The target is a bacterial plasmid stabilization protein.

Target sequence: MLKIVRPDSYIKRELKFFKKHSELIDQYSKALKLLSINPHHRSLRLHAIKTKQCHSISINMQYRVLLTLRLMNDGKIVLIDIGNHDVYLN

Starting antibody Fv, numbered sequentially along each chain: VH: QVQLVQSGAEVKKPGASVKVSCKGSGYNKVSVFIHWVRQAPGQRLEWIGEIDLGDSETKYNQKFKGRVTLTVDISASTAYMELSSLRSEDTAVYYCARNDEKIDSLIWGQGTLVTVSS VL: DVVMTQSPLSLPVTPGEPASISCRSSQSLVDDDGDIYLNWYLQKPGQSPQLLIYGASNRFSGVPDRFSGSGSGTDFTLKISRVEAEDVGVYYCMQGLEKPHTFGQGTKVEIK

In silico complex, binder last:
């Protein structure tokens, strides 16, 4: 299983997001488990964001919730941000 | 409603260890942290550390690192704080607390008195 | 560590009179989104701390409106418009922005 690293800056954004979207907690938990097993699993919809040297996966398609992360060379997965699609357009 | 119920008072000798339990209910795993705080007689509140129920990662106040261990049993909805190499200065009321899911604040247990005396 | 300094440390009051407690932090408690990580707690005799104010100015559910909080950056104030007997205890400010989280020394409010 790949190690998922949640830095303090990410945890703060996670807490702020789930204050508004507590109904998505189960989907998020399932996505993190799957991410630790296989980040390339089709249901995650992994996409590269080459301008920022990171990737995104889909947490929820209906509400366009994405999780931004970095796949490290040592096999760690560093979480960066969580939010809706509009948050990640820059 | 979330309530935290802590284990009872302890009397220990210098050099011993103490393990305080903190039982909750209705835990959600994501975004739930159990914090530990102590208050020695006549002293300010002092944060000891926290454990993230989502990934069991711990953060410690450097003052206590090396003597404190935070653990959790998710199936029992119970968090634990173990403090080793006890000294008389460790005599205090020890609180557990958890973050409120909707606000950036803490909901506290009733406290556990730990007395360290020869 | 972020140092939290309260003033005064002792505050004897006459019932029905206002009270004001100051809290200063050694660094800003405002994050990049503008959220403020300053909370106020009351510890009544023999009890655990209870939340009064979060985010510098938001009253927690069930807290009477005679309690109000203000401030941003490094300077914060808790005000009680009319002190009641049930308001006695030690008031603490706490910062939650940086770890370790830190508390002020406490302000003991008592009836004179």
């Amino acid at each position: 299983m790949l190690k998922i690293v949640r830095p303090d800056s990410y945890i703060k954004r996670e807490l702020k997001f789930f204050k508004k979207h507590s109904e998505l907690i189960d989907q998020y938990s399932k996505a993190l488990k799957l991410l630790s097993i296989n980040p390339h699993h089709r249901s995650l919809r992994l996409h590269a964001i080459k301008t920022k040297q990171c990737h995104s996966i889909s947490i929820n398609m209906q509400y366009r919730v994405l999780l931004t992360l970095r796949l490290m060379n040592d096999g760690k997965i560093v979480l960066i941000d969580i939010g809706n699609h509009d948050v990640y357009l820059n | 409603q979330v309530q935290l119920v802590q284990s009872g008072a302890e009397v220990k000798k210098p050099g011993a260890s103490v393990k305080v339990s903190c039982k909750g209910s209705g835990y959600n795993k994501v975004s739930v942290f159990i914090h530990w705080v102590r208050q020695a007689p006549g002293q300010r509140l002092e944060w000891i550390g926290e454990i993230d129920l989502g990934d069991s990662e711990t953060k410690y106040n450097q003052k206590f690192k090396g003597r404190v261990t935070l653990t959790v049993d998710i199936s029992a909805s119970t968090a634990y704080m173990e403090l080793s190499s006890l000294r008389s200065e460790d005599t205090a009321v020890y609180y557990c607390a958890r973050n409120d899911e909707k606000i950036d604040s803490l909901i506290w247990g009733q406290g556990t008195l730990v007395t360290v005396s020869s | 560590d972020v140092v939290m300094t309260q003033s005064p440390l002792s505050l004897p009051v006459t019932p029905g009179e206002p009270a004001s407690i100051s809290c200063r932090s050694s660094q800003s408690l405002v994050d990049d989104d503008g959220d403020i990580y300053l909370n106020w707690y009351l510890q009544k005799p023999g009890q655990s701390p209870q939340l009064l104010i979060y985010g510098a100015s938001n009253r927690f559910s069930g807290v009477p409106d005679r309690f109000s909080g203000s401030g941003s950056g490094t300077d914060f104030t808790l005000k009680i418009s009319r002190v009641e007997a049930e308001d006695v205890g030690v008031y603490y400010c706490m910062q939650g922005l940086e770890k370790p989280h830190t508390f002020g020394q406490g302000t003991k409010v008592e009836i004179k």

Every structure and binding effect here comes from computation, not from measurement.

Q: Heavy E101 only grazes target K19, while light D33 forms a salt bridge with target K16. Would heavy E101N/light D33W help or hurt the interaction?

A: It is predicted to hurt, so the start remains the running best. The variant cannot be placed reliably on the target. Removing two acids near lysines may weaken the attraction, but neither change can be blamed separately.

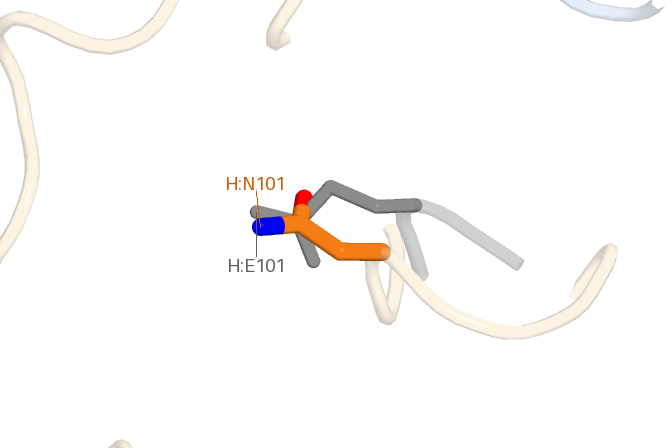
Heavy E101N is laid onto the earlier pose, old side chain gray and new orange, with no target residue (blue in other close-ups) near enough to draw. Each close-up shows one of several predicted models, with close polar atoms joined by dashes; some don't hold up in repeat predictions, and the text doesn't count them.

Q: Heavy S31, in CDR-H1, hydrogen-bonds to target E14. Would dropping heavy S31G from the panel mean missing a better binder?

A: No, drop it; predicted binding declines. No dependable pose emerges, but glycine has no hydroxyl to offer and may also loosen the loop.

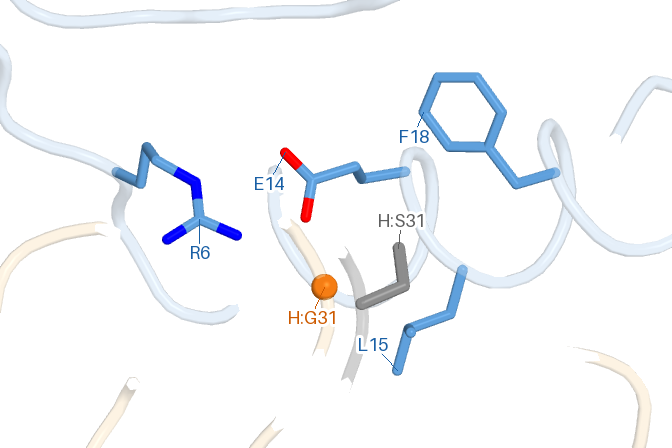
Heavy S31G is shown with target R6, E14, L15 and F18.

Q: What's the binding outcome of heavy S31R, which replaces the same hydrogen-bond partner of target E14?

A: A predicted reduction. Arginine might seem a natural match for glutamate, yet the model finds no convincing pose. The long side chain may simply not fit here.

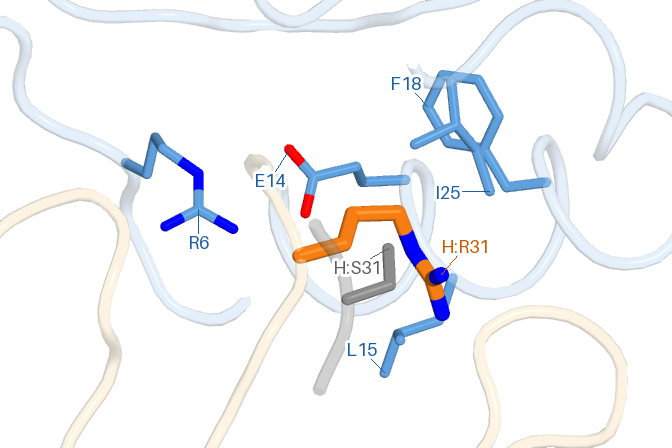
Heavy S31R is shown with target R6, E14, L15, F18 and I25.

Q: Heavy S31V also gives up the hydroxyl at the position that bonds to target E14. Would it help or hurt?

A: It is predicted to help, and it becomes the running best. Heavy V31 rests against target E14, F18 and I25, and heavy E101 gains contact with target I25. This partly hydrophobic patch seems to suit a compact nonpolar side chain, which neither glycine nor arginine supplies.

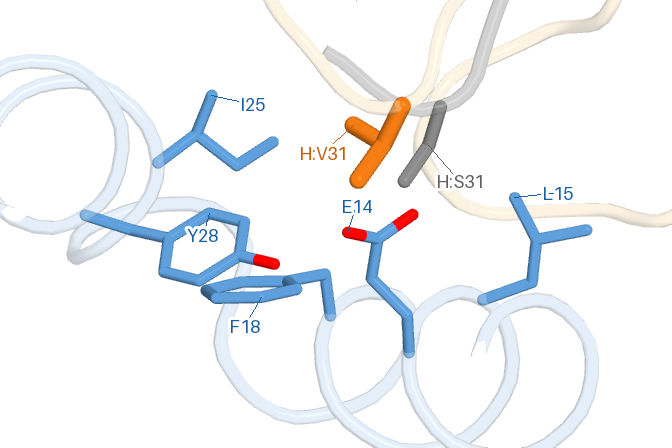
Heavy S31V is shown with target E14, L15, F18, I25 and Y28.

Q: Heavy D52, in CDR-H2, forms a salt bridge with target R6. If I skip heavy D52Y, do I miss a better binder?

A: No, computed binding declines. The tyrosine lies against target R6 and I11 and hydrogen-bonds to target E14. These contacts apparently do not repay the loss of the charge pair.

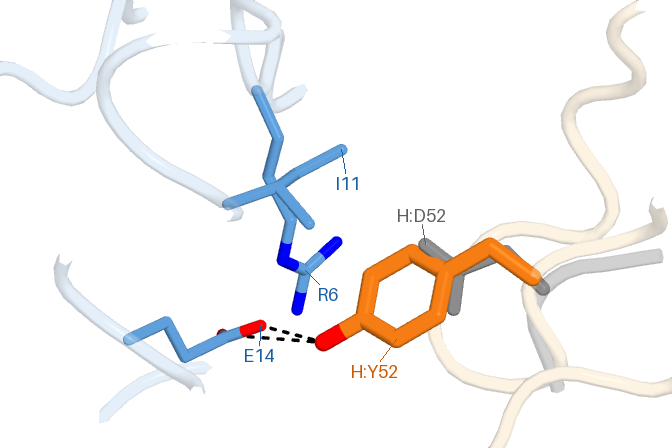
Heavy D52Y is shown with target R6, I11 and E14.

Q: Heavy F33, in CDR-H1, presses against target I11 and L15. What does heavy F33A do to binding?

A: It lowers predicted binding. Alanine keeps no lasting contact with the target, although heavy V30 picks up target L32. A methyl group is probably too small to cover the hydrophobic surface that the ring covers.

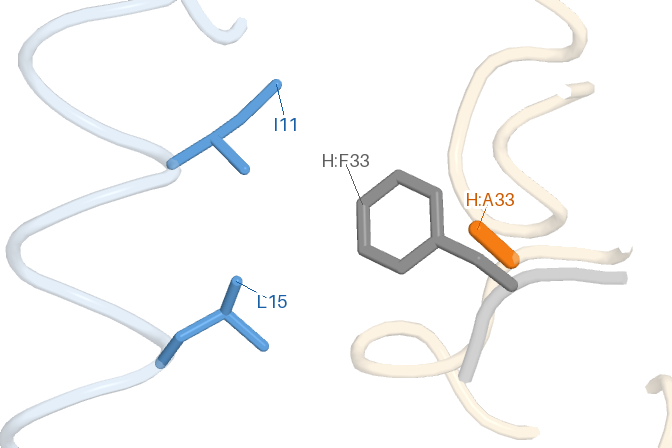
Heavy F33A is shown with target I11 and L15.

Q: Light Y37, in CDR-L1, just brushes target K16. Would light Y37R help or hurt?

A: The prediction is that it hurts. The arginine only skims target K12. Heavy K29, heavy V30 and light D33 gain packing, but salt bridges are lost between heavy D104 and target K19 and between light D31 and target K16. A positive charge among these lysines likely upsets their pairing with the binder's acids.

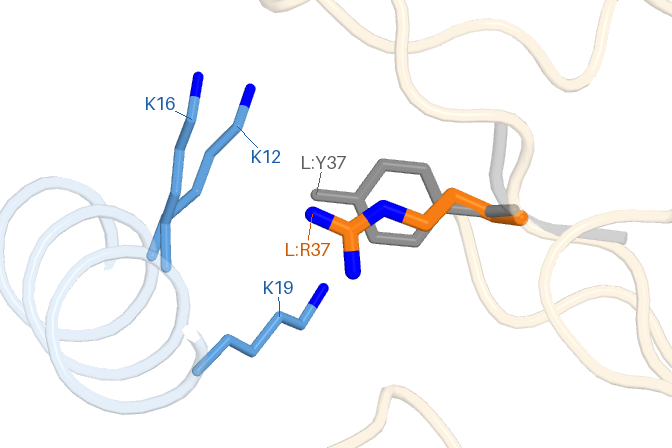
Light Y37R is shown with target K12, K16 and K19.

Q: Heavy G54, in CDR-H2, scarcely reaches target R6. Would leaving out heavy G54F mean missing a better binder?

A: Yes, keep it; it is predicted to bind better and joins heavy S31V in the running best. The ring settles against target I4, R6 and L32. Burying this surface seems to outweigh the loss of the salt bridge between heavy D55 and target R6.

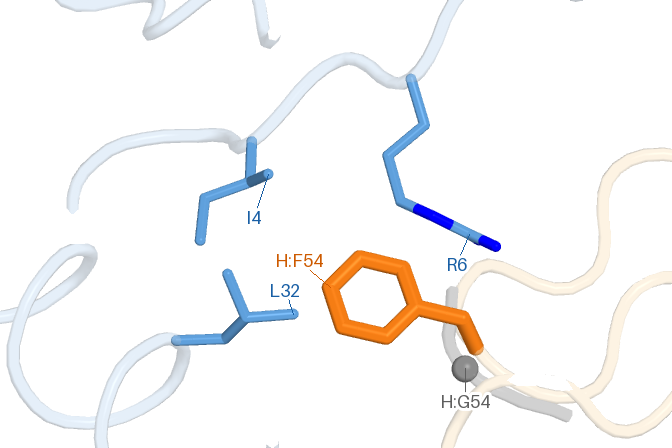
Heavy G54F is shown with target I4, R6 and L32.

Q: In the running best, heavy E101 of CDR-H3 leans on target I25. What's the binding outcome of heavy E101V?

A: A predicted improvement, which is carried forward. The valine meets target L15 and F18, and light D33 gains packing against target K16. A small hydrophobic group probably suits this nonpolar helix face better than a carboxylate, which is costly to take out of water.

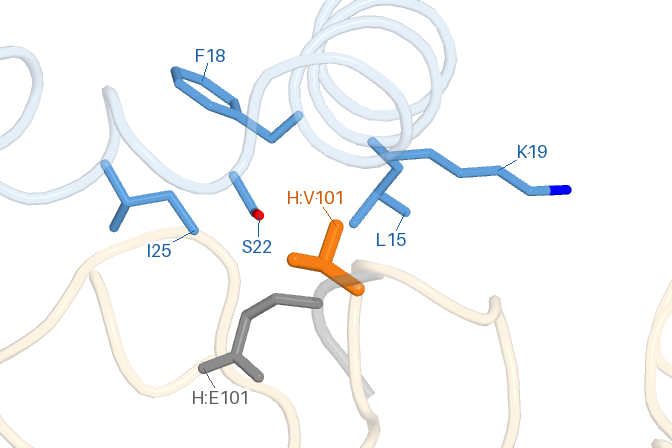
Heavy E101V is shown with target L15, F18, K19, S22 and I25.

Q: Heavy D52E lengthens the acid that pairs with target R6. Would it help or hurt?

A: It hurts, by the computed result. The salt bridge survives and heavy D55 regains its own, but the glutamate comes close to the like charge of target E14. Heavy F54 also loses target I4, and heavy V101 loses target L15. Repulsion and disturbed packing are plausible costs of the extra length.

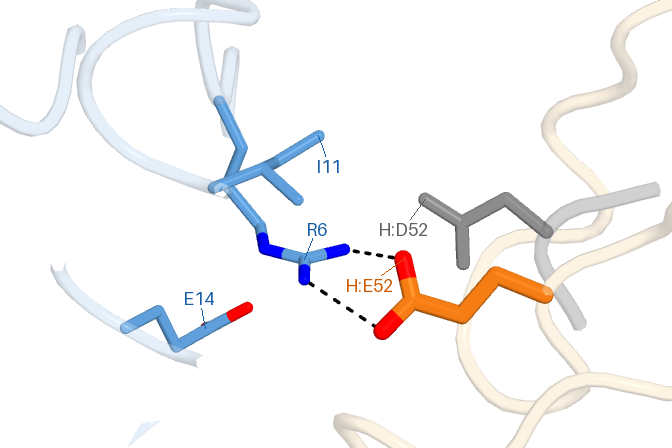
Heavy D52E is shown with target R6, I11 and E14.

Q: Heavy D52G removes the side chain that bridges to target R6. Would dropping it from the panel cost me a better binder?

A: No, drop it; modelled binding falls. Glycine holds no stable contact with the target. Target R6 instead finds heavy D55 and a backbone hydrogen bond from heavy V30, which appear to be inadequate substitutes.

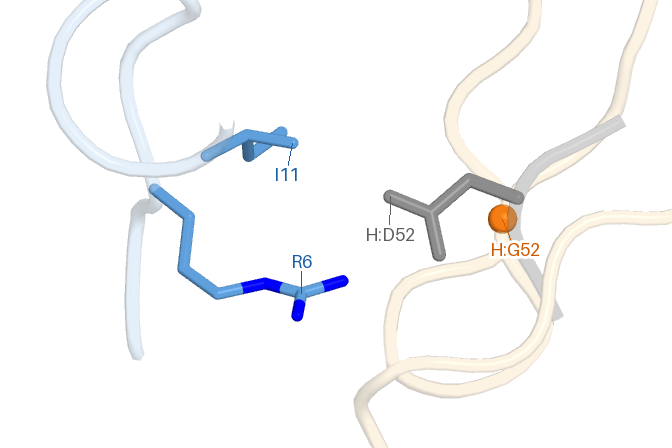
Heavy D52G is shown with target R6 and I11.

Q: Heavy K29, in CDR-H1, makes only glancing contact with target D26. How does binding respond to heavy K29L?

A: No meaningful shift is predicted, and the running best keeps its lysine. The leucine has no persistent target contact, suggesting that neither side chain contributes much here.

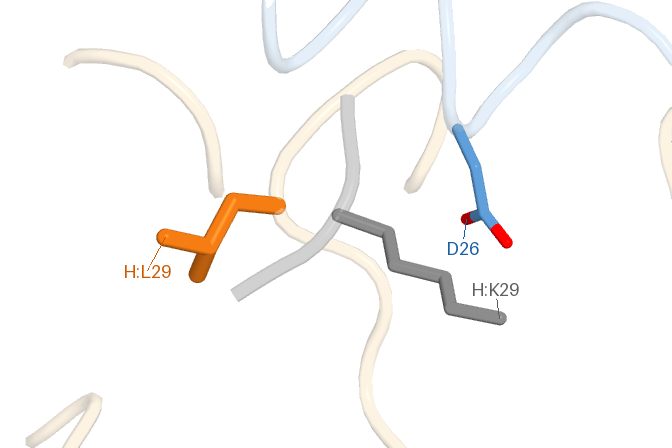
Heavy K29L is shown with target D26.

Q: Heavy D52F puts a nonpolar ring in place of the salt-bridge partner of target R6. Would that help or hurt?

A: It is expected to hurt. The ring contacts target R6 and I11, and heavy V30 gains a backbone hydrogen bond to target R6, while heavy V101 loses target L15. As with tyrosine, packing seems a poor trade for the charge pair.

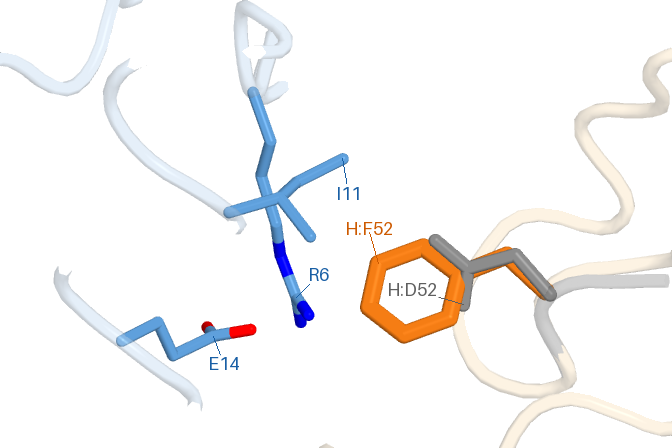
Heavy D52F is shown with target R6, I11 and E14.

Q: Heavy F54 sits against target I4, R6 and L32, while heavy I103, in CDR-H3, has no regular target contact. Would passing over heavy F54Y/I103T mean missing a better binder?

A: Yes, predicted binding improves, and both changes enter the running best. Heavy Y54 keeps target R6 and L32 but not I4, and heavy T103 grazes target K19. Packing is lost between heavy V101 and target L15 and between light D33 and target K16. The contacts do not explain the gain, and neither change can take the credit alone.

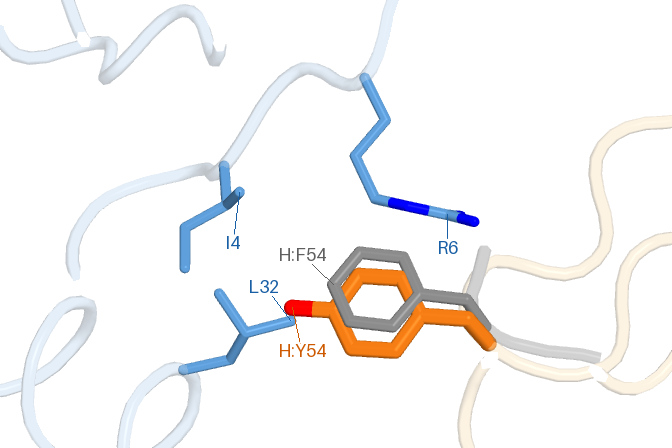
Heavy F54Y is shown with target I4, R6 and L32.

Q: Heavy Y54 now lies against target R6 and L32. What's the binding outcome of heavy Y54R?

A: A large predicted reduction. The arginine still touches target R6 and L32, and heavy V101 gains target I25, so lost contacts do not account for it. More likely, a positive charge is unwelcome beside target R6, where a neutral ring sits comfortably.

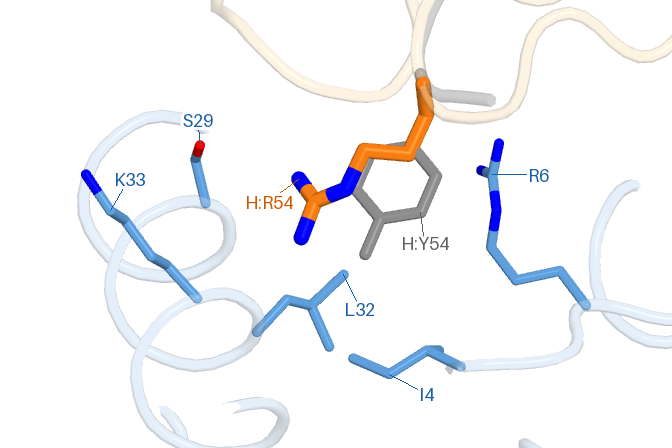
Heavy Y54R is shown with target I4, R6, S29, L32 and K33.

Q: Heavy D52S swaps the acid paired with target R6 for a small, neutral polar residue. Would it help or hurt?

A: It hurts predicted binding. Serine hydrogen-bonds to target R6, heavy V30 adds a backbone hydrogen bond to the same residue, and heavy N28 reaches target I25. Neutral hydrogen bonds apparently cannot match the aspartate's salt bridge.

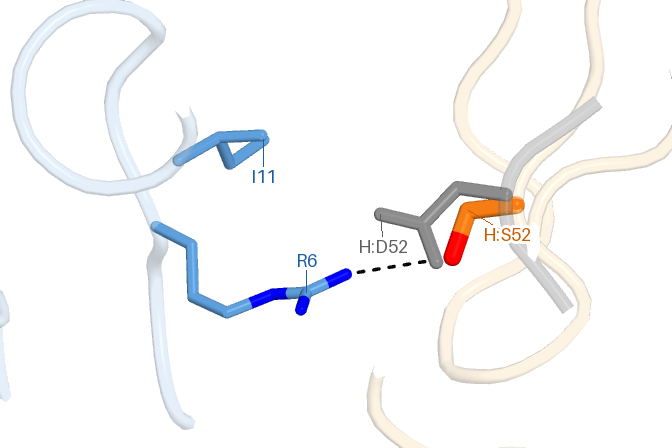
Heavy D52S is shown with target R6 and I11.

Q: Heavy F33L replaces the ring covering target I11 and L15 with a branched hydrophobic side chain. If I drop it, do I miss a better binder?

A: No, computed binding declines. Leucine manages only a faint contact with target L15. Taken with the alanine result, this suggests that the position needs the ring's reach and shape as well as its hydrophobicity.

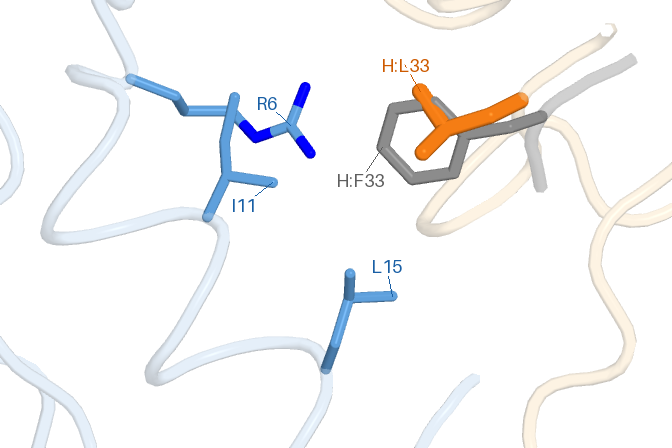
Heavy F33L is shown with target R6, I11 and L15.

Q: Heavy V31 nestles against target E14, F18 and I25. What's the binding outcome of heavy V31I?

A: Predicted binding is about the same, so valine stays. Isoleucine keeps those contacts and adds target Y28, but heavy F33 loses target L15. The gain and the loss may cancel.

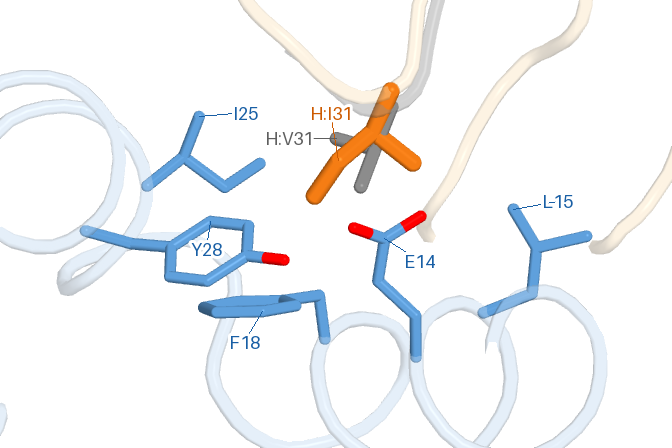
Heavy V31I is shown with target E14, L15, F18, I25 and Y28.

The best design overall carries heavy S31V/G54Y/E101V/I103T with an unchanged light chain. It is predicted to bind far better than the start, and its interface is modelled with confidence.

Final sequence: VH: QVQLVQSGAEVKKPGASVKVSCKGSGYNKVVVFIHWVRQAPGQRLEWIGEIDLYDSETKYNQKFKGRVTLTVDISASTAYMELSSLRSEDTAVYYCARNDVKTDSLIWGQGTLVTVSS VL: DVVMTQSPLSLPVTPGEPASISCRSSQSLVDDDGDIYLNWYLQKPGQSPQLLIYGASNRFSGVPDRFSGSGSGTDFTLKISRVEAEDVGVYYCMQGLEKPHTFGQGTKVEIK

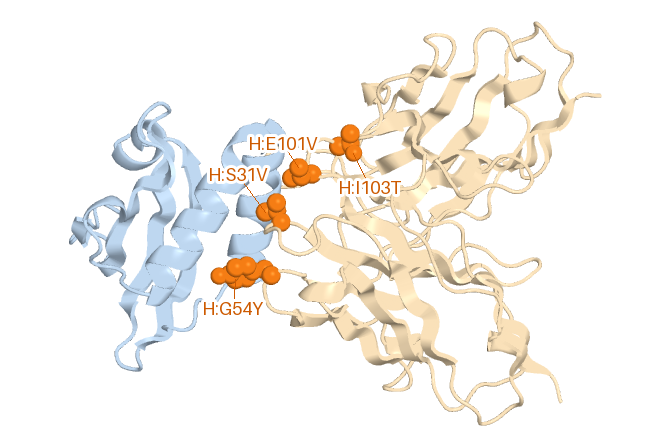
The whole final complex shows the target in pale blue, the binder in pale orange and the side chains that differ from the start as orange spheres.

Against this target, the predictions favor well-fitted hydrophobic contacts supported by complementary charges. Heavy 31 does best with valine or isoleucine against target F18 and I25, heavy 33 with phenylalanine over target I11 and L15, and heavy 101 with valine beside target F18. Heavy 54 favors an aromatic ring against target R6 and L32. Heavy V30 adds packing against target Y28 and S29, as heavy K102 does against target S22, though neither is varied.

Among the charges, heavy 52 favors aspartate for its salt bridge to target R6, ahead of longer, smaller or aromatic replacements. In the final model, heavy D55 also pairs with target R6, heavy K59 pairs with target D8, and light D31, D33 and D35 together engage target K12, R13 and K16. The predictions argue for keeping these acids and for avoiding arginine at heavy 31, heavy 54 or light 37, glycine at heavy 31, and smaller side chains at heavy 33.